Interviewer: We are looking at a 65-residue minibinder against a Cro/C1-type helix-turn-helix DNA-binding protein from Acetobacteroides. Here are the two starting sequences.
Target: MLRYNIERMILMRGHTDPKSYLKRMGYTRYVISHLLAKPRHLDITYLERFCHELRCTPNELMEWIPSESEPIEDNHPLTKLRRNGLSTPVYSALLSVPAEKLDEAVAYLQQLGEKE
Starting binder: SKARRRRRIFLRALRVERMLTRKLDRAVKRGNEERADRVYSLLSIAAVLEERAWNYFMEAVKEES

Co-folded model of the target and the binder:
């Protein structure tokens, strides 16, 4: 499925508190909650404003989340919107580990993070 | 105990999240967008694992109380 991820771009532009950033843009508490919930609907005037303020394209505000109910080919153009961590088999496996394997998952995530 | 072991898992998850937050801030400040995107992806996973580790810990706390 496609969805908006405005929080990601806010962080990528160096704003460490997305709620505070959106508050400074003049949005109400209710609207901020919607904007940060990775919505599948976004008014085009909001989209345009975010592109201007965050100096990005609409593609950079969107992401494709693969699912078994909506499979696509590896060479499909939507794969360009698949973010690395969400589409990588290793990251998908980490998100779905059973509870008794959480220690191992956290340990492996730490190793991945330390390399960065 | 079960609760104590699970608490250590949660505390480790919290430390990993904090480490990734610092690395994200550094990558952004240095203008390394590719690394920042990779670190953000890891941080997104860390947030999920932290929440799951908290719930796993709280199960043991409720059972042992």
């Amino acid at each position: 499925m496609l969805r908006y991820n405005i929080e990601r771009m806010i962080l990528m532009r160096g704003h460490t508190d997305p709620k505070s950033y959106l508050k400074r843009m003049g949005y109400t508490r209710y609207v901020i909650s919607h904007l940060l919930a990775k919505p599948r609907h976004l008014d085009i005037t909001y989209l345009e404003r975010f592109c201007h303020e965050l100096r990005c394209t609409p593609n950079e505000l969107m992401e494709w989340i693969p699912s078994e109910s909506e499979p696509i080919e590896d060479n499909h153009p939507l794969t360009k919107l698949r973010r690395n961590g969400l589409s990588t088999p290793v990251y998908s496996a980490l998100l779905s580990v059973p509870a008794e394997k959480l220690d191992e998952a956290v340990a492996y995530l730490q190793q991945l993070g330390e390399k960065e | 105990s079960k609760a104590r072991r699970r608490r250590r898992i949660f505390l480790r998850a919290l430390r990993v999240e904090r480490m990734l937050t610092r690395k994200l801030d550094r990558a952004v400040k240095r203008g390394n967008e590719e690394r920042a995107d990779r670190v953000y992806s890891l941080l997104s996973i860390a947030a999920v694992l932290e929440e799951r580790a908290w719930n796993y810990f709280m199960e043991a706390v409720k059972e042992e109380s």
How does the starting design sit?

Designer: Two binder helices lie against the target. On helix 1, I9, R12, A13 and V16 meet the target's L102, D103, V106 and L109, while M19 and K23 reach toward G113. On helix 2, L42, I45, V48 and L49 cover a greasy patch that includes the target's Y91, L95, V106 and L109. Charged and polar groups work around it: binder R12 pairs with target D103, D37 with R8, R35 and R38 with E116, and Y40 hydrogen-bonds to N5. Every structure and every binding effect we discuss is a computer prediction, plausible perhaps, but not a measurement.

Interviewer: The first mutant carries V16L and V48I. What happens?

Designer: Predicted affinity is essentially unchanged, so the parent sequence stays. L16 still touches the target's L109 and Q110, and I48 still touches L95. Both mutations swap one greasy side chain for a slightly larger one, which probably preserves the character of the contact.

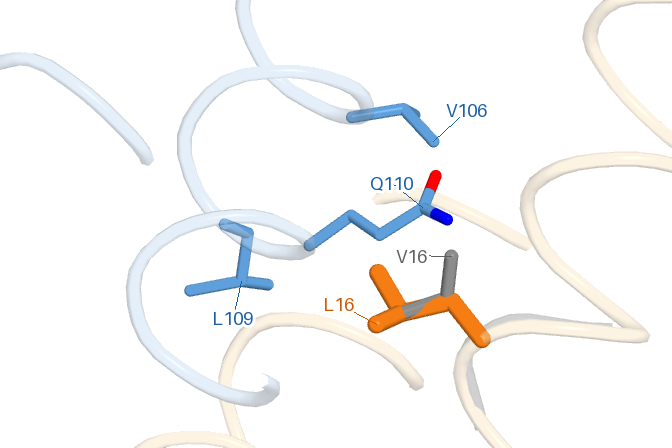
Old side chain in gray, new one in orange and target residues in blue: V16L beside V106, L109 and Q110. In every panel, a dashed line is a polar contact in that particular model; the text goes by what most predictions agree on, which may be fewer bonds.

Interviewer: Next come D37E and A47K, both on helix 2.

Designer: Together they are predicted to improve binding, and both join the parent sequence. E37 keeps the salt bridge to the target's R8 and adds contact with M12. At 47, alanine has no steady partner, while lysine lightly touches the target's E7. The opposite charges there may help, but the pair is not separated.

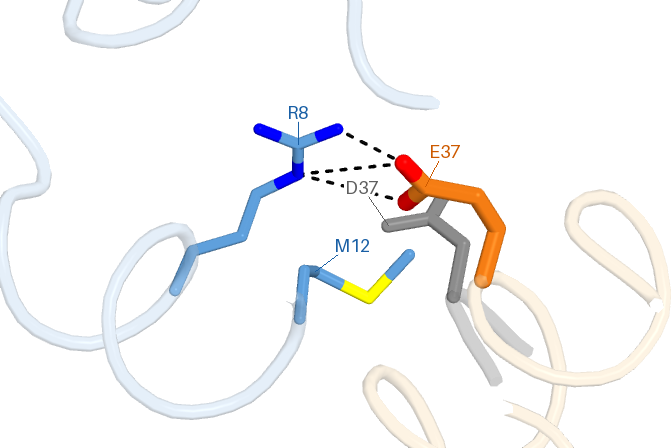
D37E beside target residues R8 and M12.

Interviewer: What about R12Y, V39E and L49Q in one mutant?

Designer: The predicted effect is strongly negative, and the parent sequence is kept. In the parent, R12 pairs with the target's D103, V39 rests on E116, and L49 sits against A105 and V106. The model settles on no trustworthy arrangement for the mutant, so its new contacts can't be read. V39E does put an acid where the target already has one, a likely source of repulsion, but any of the three could be to blame.

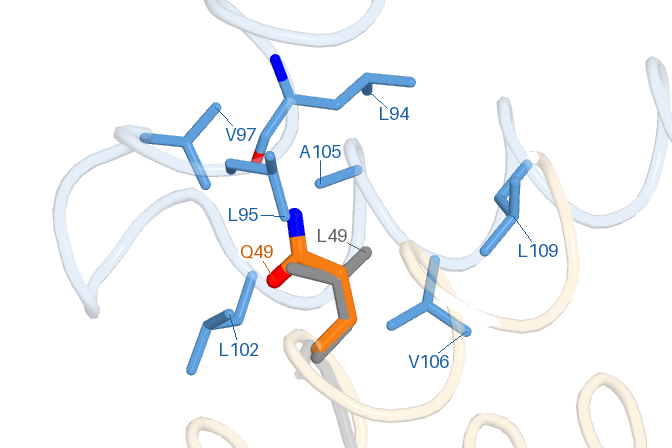
L49Q laid onto the earlier design's pose, with target residues L94, L95, V97, L102, A105, V106 and L109.

Interviewer: Now A36Q, L42E and I45V.

Designer: Predicted affinity decreases, and the parent sequence stands. Q36 still touches the target's M12, and V45 keeps all of I45's contacts. E42 is different: it leaves the target's L109 and L112 and turns up against Y91. An acid is probably a poor match for that leucine-rich surface. Binder K23 also loses its hydrogen bond to the backbone of E116.

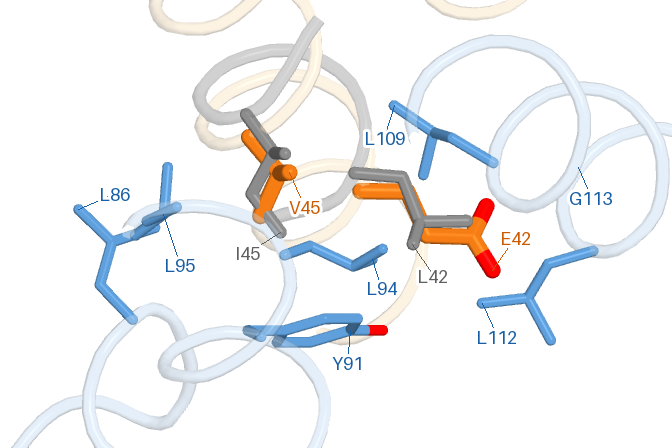
I45V and L42E near target residues L86, Y91, L94, L95, L109, L112 and G113.

Interviewer: The next one combines L42F, K47R and Y56F.

Designer: This mutant is predicted to impair binding, so nothing is carried forward. That is hard to see from the direct contacts. F42 keeps the target's L109 and L112 and adds E116, R47 forms a salt bridge with E7, and F56 stays on A99 and L102. Elsewhere, K23 loses its hydrogen bond to the E116 backbone and R38 loses its packing on E116. Those losses may matter, but the contacts don't settle it.

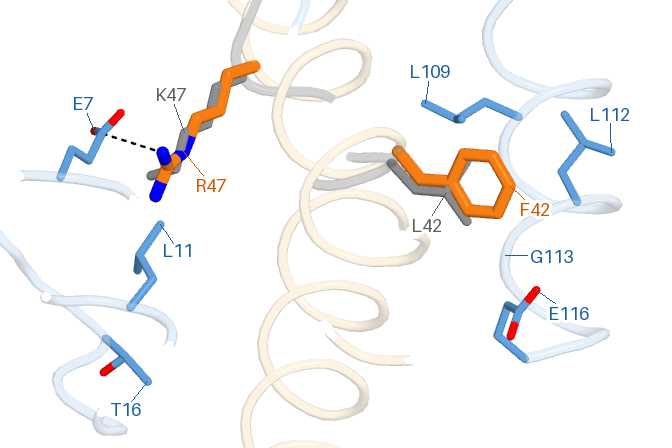
L42F and K47R near target residues E7, L11, T16, L109, L112, G113 and E116.

Interviewer: And R12H with A13I on helix 1?

Designer: The pair is predicted to be harmless, with no real gain or loss, and the parent sequence remains. H12 gives up the salt bridge to the target's D103 and the contact with A107, but keeps V106 and the hydrogen bond to Q110. I13 stays on V106, as A13 does. The hydrogen bond that remains may soften the loss of the salt bridge.

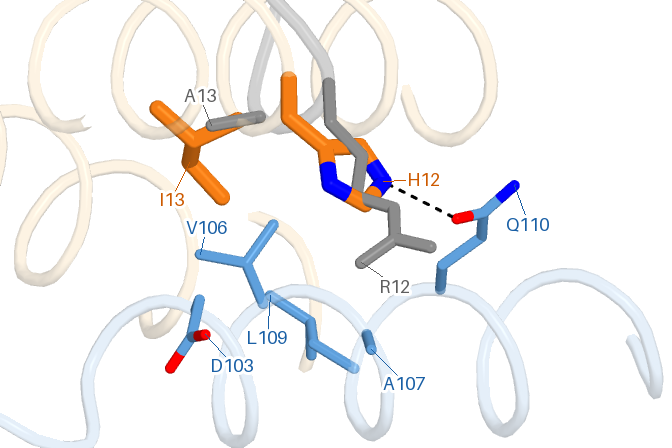
R12H and A13I near target residues D103, V106, A107, L109 and Q110.

Interviewer: Then Y40L and L42R.

Designer: Predicted affinity is lower, and both mutations are dropped. L40 still covers the target's R8 and L11 and adds M12, but it cannot make Y40's hydrogen bond to N5. R42 stays near L109 and L112 and gains a salt bridge with E116. That new pairing evidently doesn't compensate, perhaps because the lost polar contact at N5 matters.

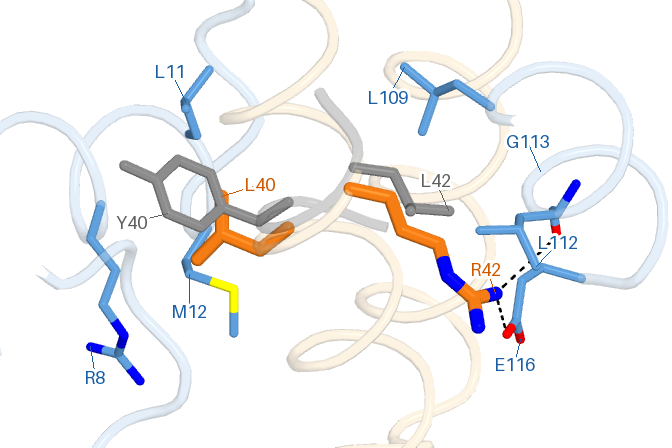
L42R and Y40L near target residues R8, L11, M12, L109, L112, G113 and E116.

Interviewer: I45V returns here, this time with R52K.

Designer: The predicted effect is close to neutral, and the parent sequence doesn't change. V45 again keeps its contacts with the target's Y91, L94, L95 and L109. K52 holds on to L102 and the backbone of L95 but loses the hydrogen bond to the backbone of V97. Both swaps keep the type of side chain, which probably explains the small effect.

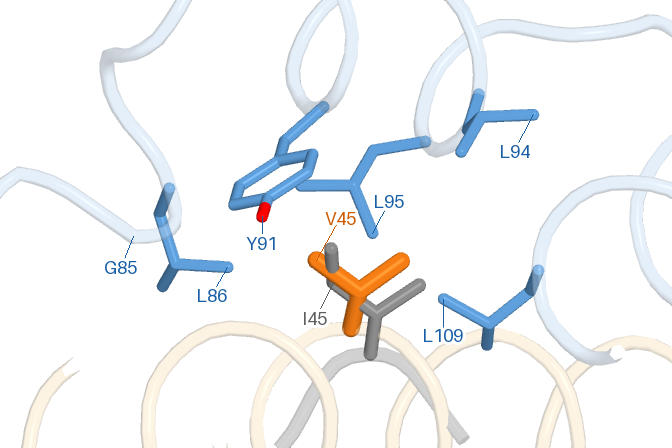
I45V near target residues G85, L86, Y91, L94, L95 and L109.

Interviewer: Position 16 comes up again in V16W, paired with V39L.

Designer: The pair is predicted to be very harmful, and the parent sequence stays. V16 touches the target's L109 and Q110, and V39 touches E116, but the mutant yields no pose reliable enough to compare. Tryptophan is far bulkier than valine and may not fit at 16, though V39L can't be cleared.

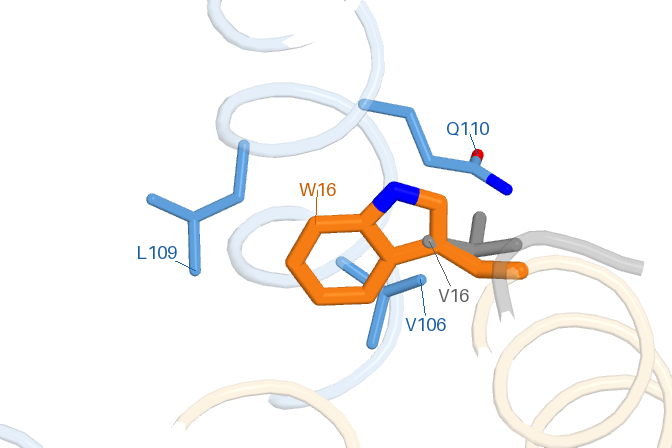
V16W near target residues V106, L109 and Q110.

Interviewer: D25M and E50K?

Designer: Predicted affinity increases, and both mutations enter the parent sequence. D25 touches only the target's T16, whereas M25 spreads over L11, G14, H15 and T16. Position 50 has no steady target contact before or after. Methionine's longer, greasy side chain probably suits this spot better, although E50K may contribute in a way the contacts don't show.

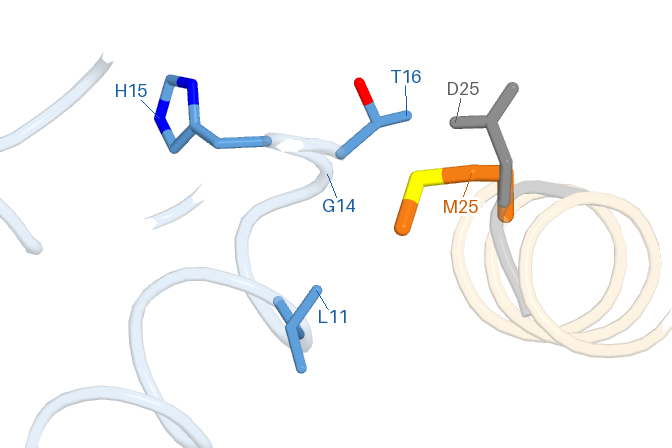
D25M near target residues L11, G14, H15 and T16.

Interviewer: What do N32D and S41G do?

Designer: Very little: predicted affinity is about level, so the parent sequence is retained. Residue 32 has no steady target contact in either form. S41 hydrogen-bonds to the backbone of the target's N84, and G41 keeps only light touches on N84, G85 and Y91. That hydrogen bond is perhaps worth little here, or its loss is offset by R35's new one to the backbone of E116.

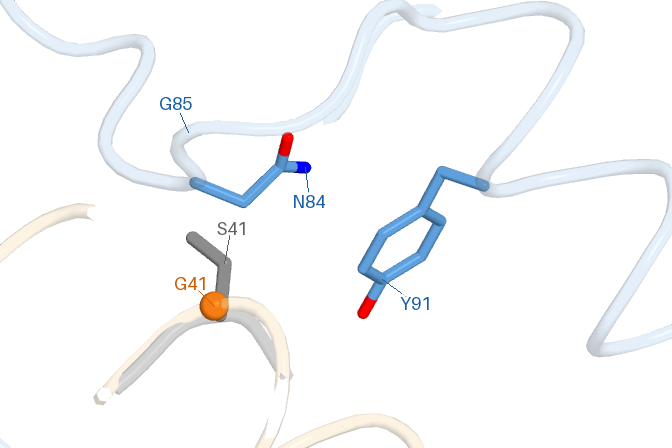
S41G near target residues N84, G85 and Y91.

Interviewer: S41G is also in the next mutant, with R6V and S44M.

Designer: This trio is predicted to be helpful, and it becomes the new parent sequence. G41 again loses the hydrogen bond to N84's backbone, but M44 now rests on the target's L86, which S44 hardly reaches. E37 gains hydrogen bonds with N84. Residue 6 has no steady target contact either way. Greasy M44 meeting greasy L86 is a likely contributor, but the trio isn't split.

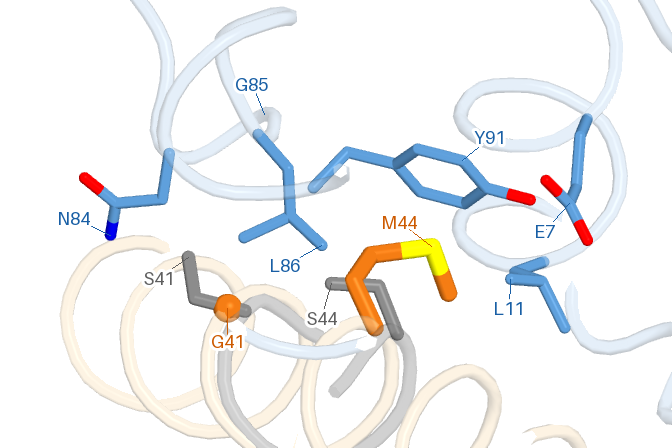
S41G and S44M near target residues E7, L11, N84, G85, L86 and Y91.

Interviewer: How about I9V, K47Y and E51W?

Designer: Predicted affinity drops sharply, and the parent sequence is unchanged. V9 keeps the target's L102 and D103. Y47 trades its light touch on E7 for M12. W51 loses E51's hydrogen bond to Y91 and its contact with L95, and lands on R13 instead. M25 also lets go of L11. The lost polar link at 51 may be part of the cause, but three mutations are mixed here.

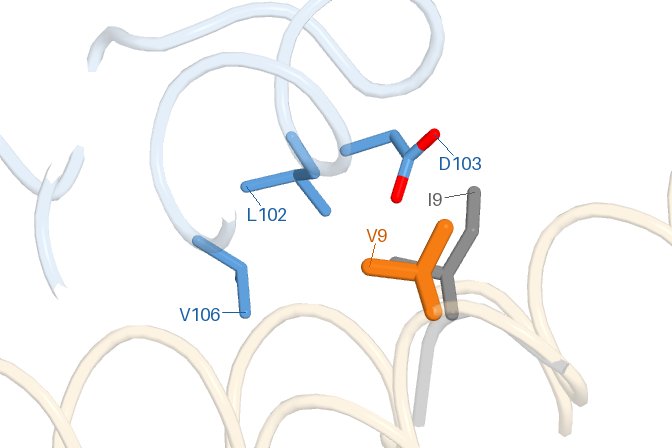
I9V near target residues L102, D103 and V106, with the old binder laid onto the new pose.

Interviewer: Now L20W with M44I.

Designer: The predicted effect is strongly negative, so neither is kept. W20 actually touches more of the target, adding L112, G113 and a hydrogen bond to the backbone of L109, and I44 stays on L86. Yet K23 loses E116 and its hydrogen bond to E114's backbone, and E37 loses one to N84's backbone. The bulk of tryptophan may disturb its neighbors.

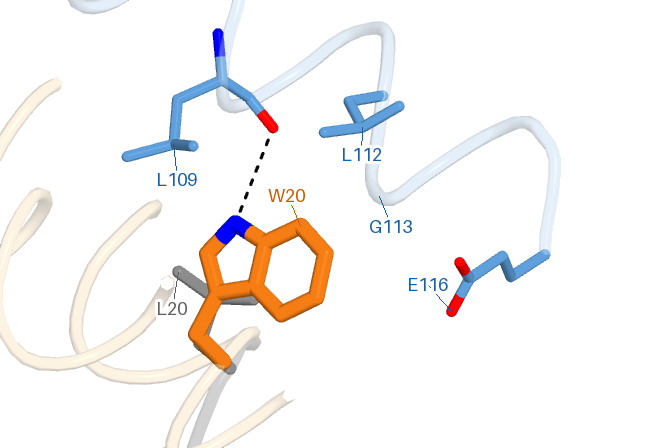
L20W near target residues L109, L112, G113 and E116.

Interviewer: And L43I with L49A?

Designer: This one is predicted to impair binding severely, and the parent sequence holds. A49 loses the target's A105 and V106 and touches only L94, while I43 loses a faint contact with L11. Alanine is probably too small to fill the space L49 occupies. E37's hydrogen bonds with N84 vanish as well.

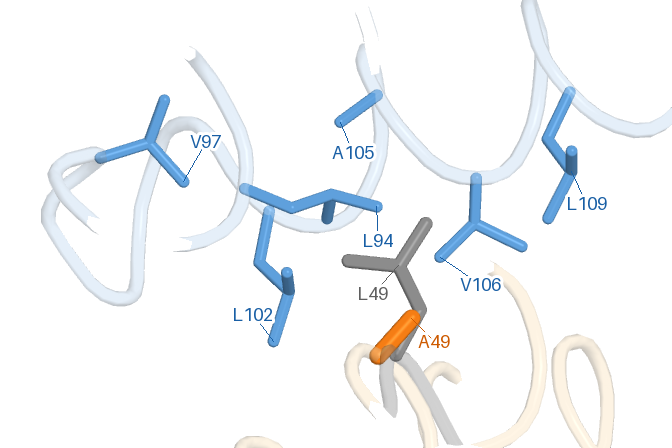
L49A near target residues L94, V97, L102, A105, V106 and L109.

Interviewer: Position 49 changes again in L49Y, alongside Y40Q.

Designer: Predicted affinity is much lower, and the parent sequence stays. Y49 keeps A105 and V106 and adds L94, L102 and L109, so contact at 49 grows. Q40, however, loses the hydrogen bond to the target's N5 and keeps only faint touches on R8 and L11. The loss at 40 may outweigh the gain at 49, but the two aren't tested apart.

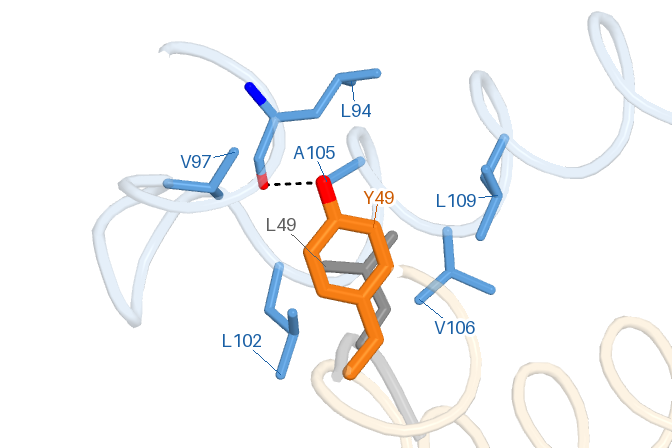
L49Y near target residues L94, V97, L102, A105, V106 and L109.

Interviewer: So which sequence comes out best?

Designer: The parent sequence set by R6V, S41G and S44M, which also carries D37E, A47K, D25M and E50K. Its predicted affinity is much higher than the starting design's.
Final binder: SKARRVRRIFLRALRVERMLTRKLMRAVKRGNEERAERVYGLLMIAKVLKERAWNYFMEAVKEES

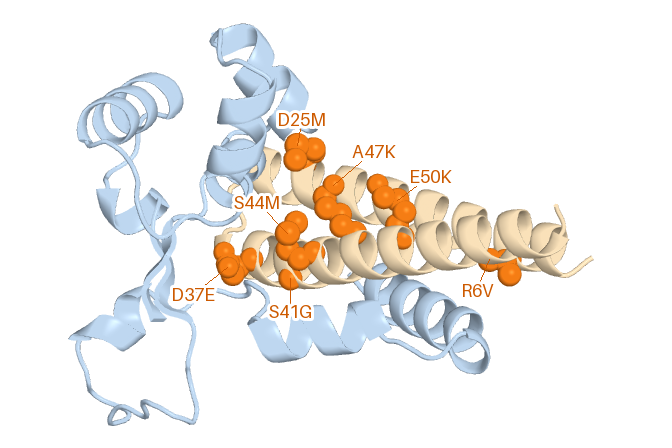
The whole final complex, with the target in pale blue, the binder in pale orange, and side chains that differ from the start as orange spheres.

Interviewer: What does this target want from a binder?

Designer: The predictions favor a greasy core with polar groups around it. Leucine looks best at 42 and 49: E, F and R at 42, and Q, A and Y at 49, all appear in weaker mutants, though always with other mutations. At 16, valine or leucine serves. At 45, valine can replace isoleucine, and at 52, lysine can replace arginine, with little predicted cost.

Around that core, the predictions favor tyrosine at 40, near the target's N5, R8 and L11, and glutamate at 37, facing R8. Arginines at 35 and 38 suit the target's E116. The salt bridge from R12 to D103 seems less critical, since histidine is tolerated there alongside A13I. Methionines at 25 and 44 add greasy contact with L11 and L86, and both arrive in improved mutants, though with companions.

What to avoid is an acid at 42 or 39 and, more tentatively, tryptophan at 16, 20 or 51. Extra contacts alone are no guarantee: W20 and Y49 both gain them in mutants predicted to bind far worse.